Client: The target is a bacterial FAA hydrolase family protein: MTLDELSKILTKAPFPALSGNVYCVGRNYTDHVKELKNELPKEPVIFLKAPSALRTMESSPIACADESFHHEIELVLLIGTHIAMGQKADESAIQGITLGLDLTRRDVQNELKAKGLPWTLAKSFAGSGVLHPFVAFPRGKTLDFKLFVNNDLRQTGTSSDMIFDFGFILNFLLKYQDLQPGDIIYTGTPAGVAGFRQGDEFHFESKALGIDARGRL

The starting nanobody, numbered sequentially, is: QVQLQESGGGLVQPGGSLRLSCAASGSTHGIERMGWYRQDPGKGRELVALIRSSGSTEYAGSVKGRFTISRDNAKNTVYLEMSSLKPEDTAVYYCNAKKTYGDWDDAEFWGQGTQVTVSS

Modelled complex:
Amino acid sequence: MTLDELSKILTKAPFPALSGNVYCVGRNYTDHVKELKNELPKEPVIFLKAPSALRTMESSPIACADESFHHEIELVLLIGTHIAMGQKADESAIQGITLGLDLTRRDVQNELKAKGLPWTLAKSFAGSGVLHPFVAFPRGKTLDFKLFVNNDLRQTGTSSDMIFDFGFILNFLLKYQDLQPGDIIYTGTPAGVAGFRQGDEFHFESKALGIDARGRL
Amino acid sequence: QVQLQESGGGLVQPGGSLRLSCAASGSTHGIERMGWYRQDPGKGRELVALIRSSGSTEYAGSVKGRFTISRDNAKNTVYLEMSSLKPEDTAVYYCNAKKTYGDWDDAEFWGQGTQVTVSS
Repeated sequence: MTLDELSKILTKAPFPALSGNVYCVGRNYTDHVKELKNELPKEPVIFLKAPSALRTMESSPIACADESFHHEIELVLLIGTHIAMGQKADESAIQGITLGLDLTRRDVQNELKAKGLPWTLAKSFAGSGVLHPFVAFPRGKTLDFKLFVNNDLRQTGTSSDMIFDFGFILNFLLKYQDLQPGDIIYTGTPAGVAGFRQGDEFHFESKALGIDARGRL
Repeated sequence: QVQLQESGGGLVQPGGSLRLSCAASGSTHGIERMGWYRQDPGKGRELVALIRSSGSTEYAGSVKGRFTISRDNAKNTVYLEMSSLKPEDTAVYYCNAKKTYGDWDDAEFWGQGTQVTVSS
């Protein structure tokens, strides 16, 4: 599916079409810190996905997936305006938001982490970026969300548990590059990541976003 | 947190058999692998056997063919069937679990250990 075809499904007017820039934030939820008894990180972990990694809810994202692949439900931002590098941004730059999956080859990521290597092969592969269509960004609200797999509640999250909030993430990225209309940002995943298999049914739920939708893994 | 409780250790004659059990409790979701390590006094712990969430297993060369690791998912319990025991198998045996936290580093949890003694 081309980026233009994805945009027609995911970004209905008045949203901008997807730009092809897919930023991702790792290690952004406090419940992982509490459970690990770690100190809070000072900076977000940033990685990218190629636009060819993106899939809709209606596609099976990964052929032959097994339990070495993990699900990660995330709030995903859609940038609505150009912001030049070095400028300050706030949530007014966010036009849309949705739920997505940051599907991860966990065994591969663990090897890359052990060697101090970039996570690209674990995070940016065909089908690793699942997205629900974008909805209007609800300003000033705490955003709760859930992931079920085969009707089993796997992850529950709330935006108030993020270590780096939306504004921080935007301004961190702006130290290094512009943000463009149609840029998307996966903002991290809460506790409960786990394995899945091809053909598992998943279910996104967020009352704050008006999302109640099912898909196949 | 994950708590691990070992049982089944003891004294056995050379050539004998023992079955070790390790029951996991607490926050067991996300356990990526469980296994057994053993330790002689004054030395580090060495891997004996492990079983991954995928079902794949790994054994130390010194125990291949004599020891078998298995898992009972309903009881969150891992077993080590030890046969053809030798005096050099004498050690404290520790259960280990490795839990995944996504992009964060994994955490390891250890049991208190159970003594296995192989002597005539």

Consultant: All structures and binding effects here are computed predictions, not laboratory measurements.

Client: In CDR3, W104 lies against target R27, H32, V33, L36, P41 and I163. Is W104G worth keeping?

Consultant: Yes, predicted binding improves, making this the parent. Glycine only grazes target R106, Q109, N110 and K113, and the pose shifts. Removing the bulky ring may let the loop settle better.

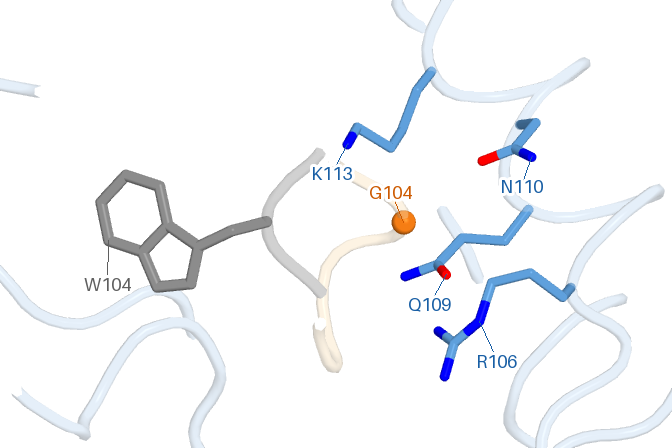
W104G beside target R106, Q109, N110 and K113, with the old binder superimposed on the new pose (old side chain gray, new orange, target blue). In every panel, a dashed line is a polar contact in that particular model; the description keeps to bonds found in a majority of the models.

Client: Binder D105 pairs with target K113, while G104 and D106 make only glancing contacts. Suppose we introduce G104A+D105E+D106N?

Consultant: Binding would probably weaken sharply. No reliable pose emerges, and the replacements cannot be blamed individually.

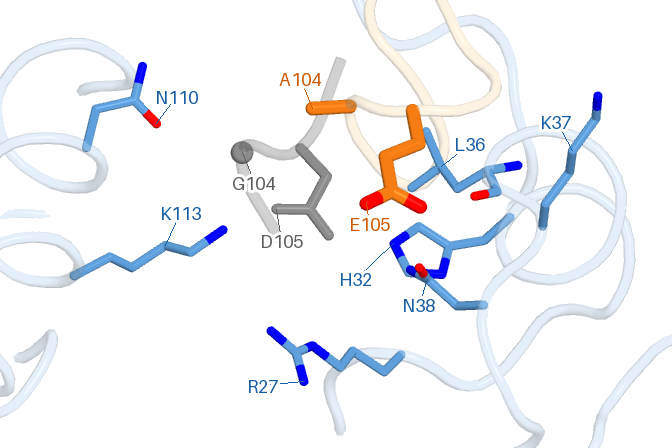
D105E and G104A, overlaid on the parent's pose, near target L36, N110 and K113.

Client: CDR3's K99 forms a salt bridge with target E35. Is K99R beneficial?

Consultant: Yes, in the predictions, and it becomes the parent. Arginine keeps the bridge and reaches target A191, while binder T100 gains backbone hydrogen bonds with target G192 and V193. The longer side chain may help seat the loop.

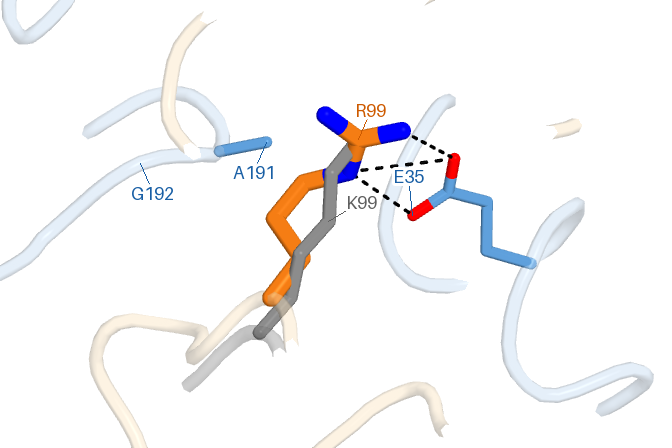
K99R with target E35, A191 and G192.

Client: Besides those backbone bonds, T100 rests against target V193. Would T100G be worth adopting?

Consultant: No, predicted binding declines steeply, with no dependable pose. In this parent, glycine may leave the loop too flexible.

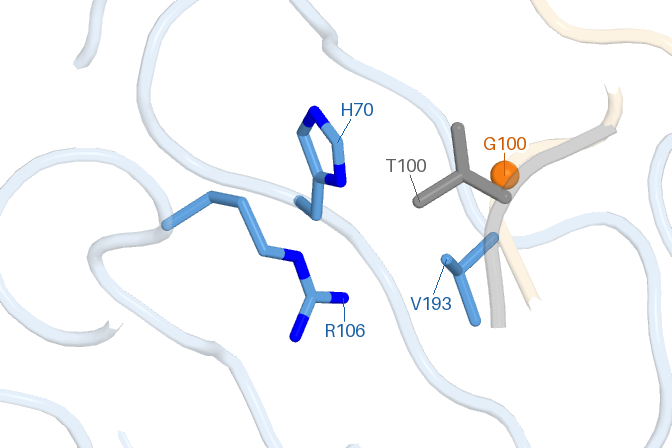
T100G, overlaid on the parent's pose, near target H70, R106 and V193.

Client: In CDR1, H29 touches target T156. What happens with H29V?

Consultant: Binding would likely improve, so we carry it forward. Valine contacts target L153, Q155 and T156, suggesting that a compact, branched side chain suits this strand.

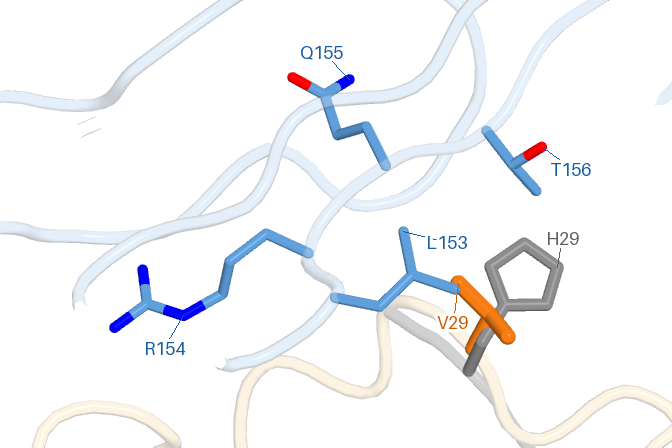
H29V with target L153, R154, Q155 and T156.

Client: Binder G30 skims target R154 and G192, Y101 nestles among target D31, H32, E35, L36 and A191, and G102's backbone bonds to target R106 and Q109. Does G30L+Y101V+G102H help?

Consultant: No, it is predicted to be very detrimental, with no trustworthy pose. Losing the tyrosine or crowding either glycine site could be responsible.

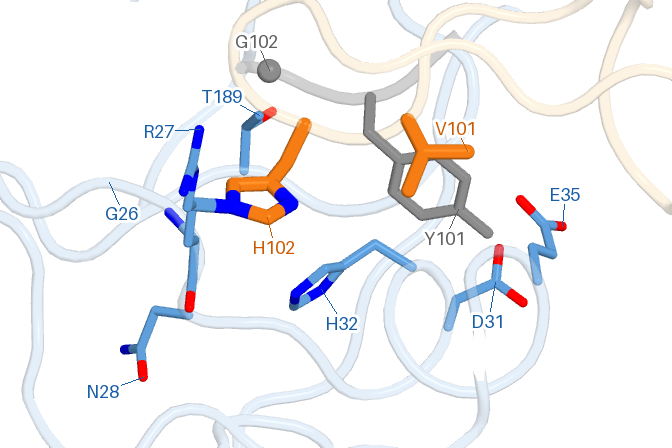
Y101V and G102H with target R27, D31, H32 and E35.

Client: Binder E32 meets target A194, T100 still holds target G192 and V193, and D106 brushes target L36. Would E32D+T100G+D106E be worth keeping?

Consultant: Yes, modelled binding improves, giving a new parent. G100 retains the backbone bonds, and the other two keep their contacts. Binder D103 gains a salt bridge to target K113, and D105 a hydrogen bond to target H32. Since T100G alone fares badly in an earlier parent, its effect apparently depends on context, which these contacts do not explain.

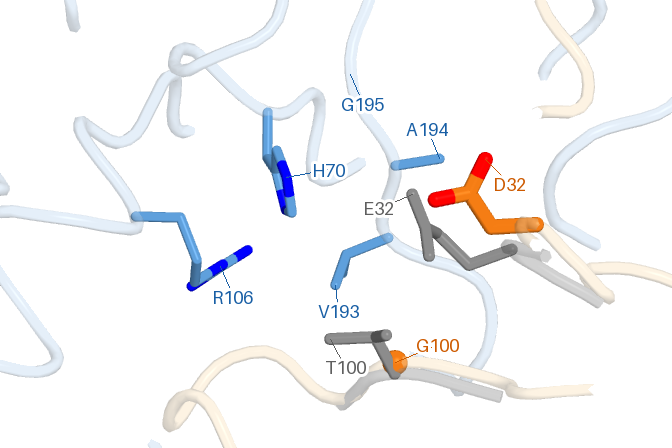
T100G and E32D with target V193, A194 and G195.

Client: Binder D105 now engages target H32, L36 and K113, G104 still only grazes the target, and F109 skims target E35. Suppose we make G104N+D105M+F109Y?

Consultant: Binding would probably be far weaker, and no convincing pose appears. Both variants that enlarge G104 fare badly, hinting at limited room, though neither isolates it.

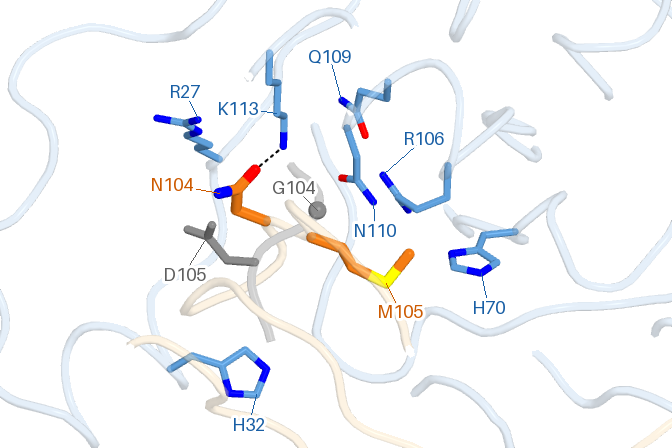
D105M and G104N with target H32, R106, N110 and K113.

Client: CDR2's S56 hydrogen-bonds to target E67, Y101 to target D31 and E35, and D105 to target H32. Is S56Y+Y101N+D105W beneficial?

Consultant: No, the predicted loss is large, and the pose is unresolved. Three bonding side chains change together, so the cause is uncertain.

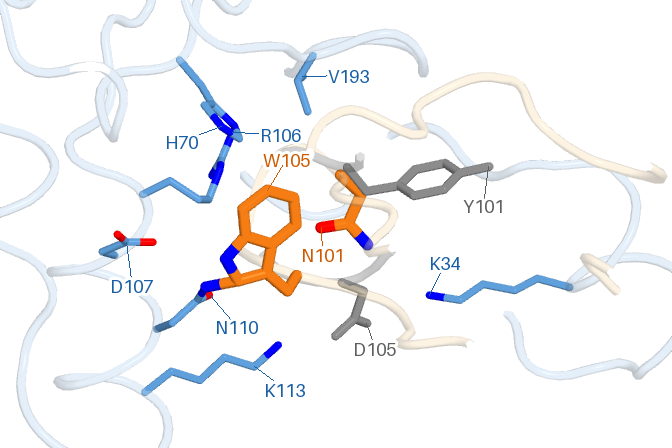
Y101N and D105W with target K34, R106, N110 and K113.

Client: Binder R33 has no lasting contact, S54 hydrogen-bonds to target E67, and G55 brushes target R197. Should we adopt R33S+S54T+G55Y?

Consultant: Yes, predicted binding improves, and this becomes the parent. T54 keeps the bond and presses against target E67 and F196, while binder I31's backbone gains a bond to target R154. S33 makes no steady contact, and Y55 just reaches target D152. Threonine's extra methyl plausibly helps, but is not examined alone.

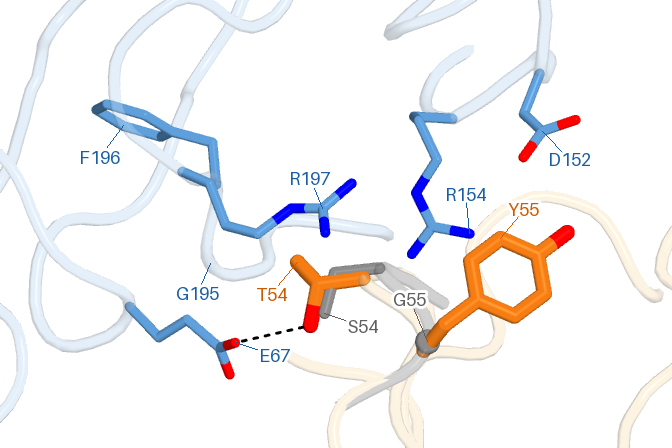
S54T and G55Y with target E67, D152, F196 and R197.

Client: Binder D105 still contacts target H32 and L36 and pairs with K113. What would D105Q do?

Consultant: Probably very little, so the parent stays. Glutamine gives up the salt bridge but keeps the other contacts, suggesting the charge is dispensable.

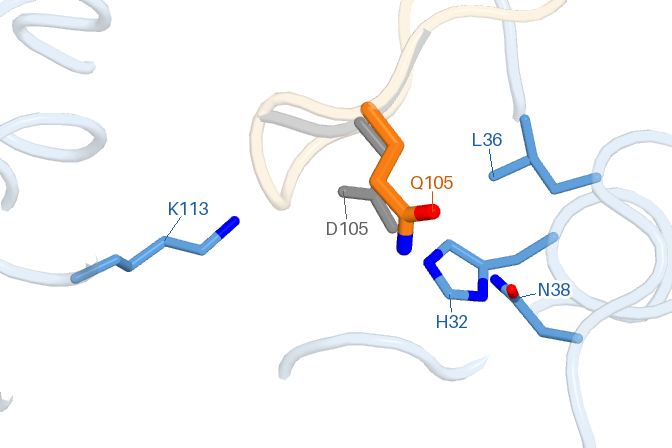
D105Q with target H32, L36, N38 and K113.

Client: Binder G100 holds target G192 and V193 through its backbone. Can G100V be considered beneficial?

Consultant: No, it is predicted to be detrimental. Valine keeps those bonds and leans on target V193, but binder I31 and S53 lose their bonds to target R154. In this parent, added bulk may nudge the other loops away.

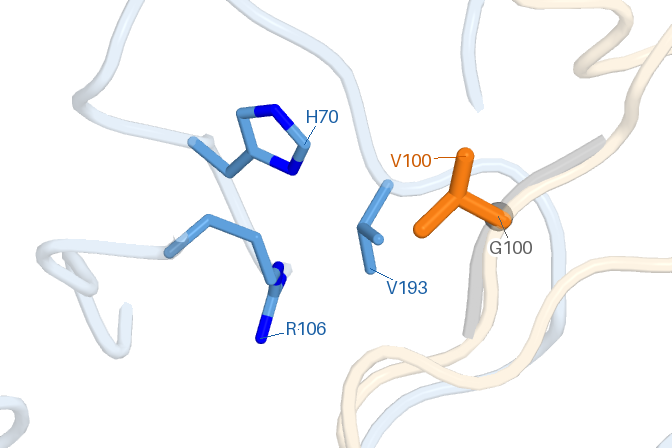
G100V with target H70, R106 and V193.

Client: Binder R52 skims target E67, T54 contacts target E67 and F196, and G102 bonds to target R106 and Q109. Is R52A+T54N+G102R worth keeping?

Consultant: No, predicted binding falls sharply. The pose shifts, none of the new residues makes steady contact, and binder S56 loses target E67. Arginine may fit poorly beside the target's positive R106, though the replacements cannot be separated.

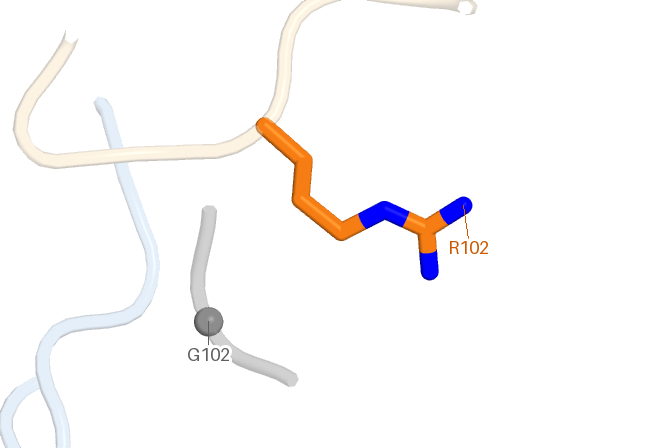
G102R, with the old binder superimposed on the new pose and no target residue near enough to draw.

Client: Binder V29 sits against target L153, Q155 and T156. Suppose we introduce V29F?

Consultant: Binding would probably weaken greatly. Phenylalanine adds contact with target R154, and binder T54 gains a bond to target R197, but binder I31 loses its bond to R154. The ring may be too large for CDR1 to sit properly.

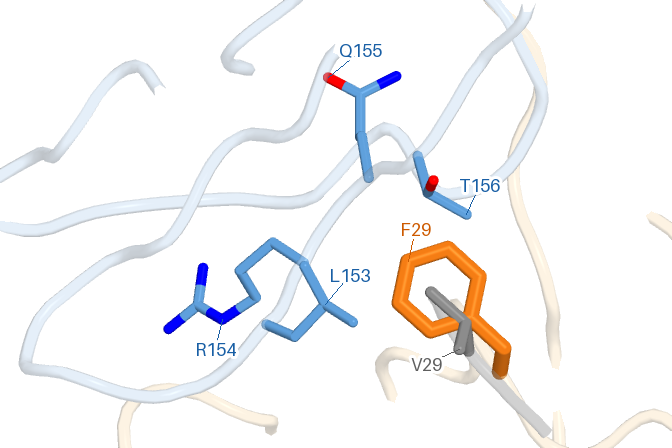
V29F with target L153, R154, Q155 and T156.

Client: Starting from the same valine contacts, does V29P help?

Consultant: No, it is predicted to hurt, though less severely. Proline touches only target L153, and binder I31 and S53 both lose their bonds to target R154. Its rigid ring may distort the loop.

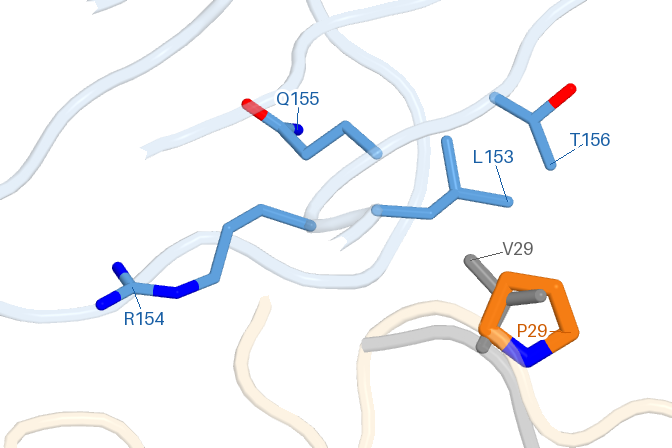
V29P with target L153, R154, Q155 and T156.

Client: Which design comes out best?

Consultant: The one carrying H29V+E32D+R33S+S54T+G55Y+K99R+T100G+W104G+D106E, predicted to bind far better than the start, with a confidently modelled interface: QVQLQESGGGLVQPGGSLRLSCAASGSTVGIDSMGWYRQDPGKGRELVALIRSTYSTEYAGSVKGRFTISRDNAKNTVYLEMSSLKPEDTAVYYCNAKRGYGDGDEAEFWGQGTQVTVSS

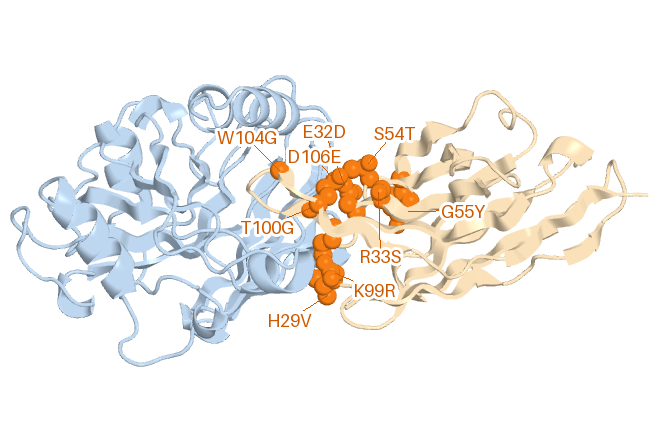
The final complex, target pale blue and binder pale orange, with side chains that differ from the start as orange spheres.

Client: What does this target want from a binder?

Consultant: In CDR3, the predictions favor arginine at 99 against target E35, backbone bonds from 100 to target G192 and V193, and glycine over tryptophan at 104. The best design also retains Y101 against the target's D31–L36 stretch, G102 beside target R106, and D103 paired with target R27, though none is varied alone. Position 105 accepts aspartate or glutamine, both bonding to target H32.

In CDR1 and CDR2, they favor compact valine at 29, small hydroxyl side chains at 54 and 56 for target E67, and intact bonds from 31 and 53 to target R154. They disfavor phenylalanine or proline at 29, valine at 100, and combinations that replace Y101 or enlarge G102 or G104.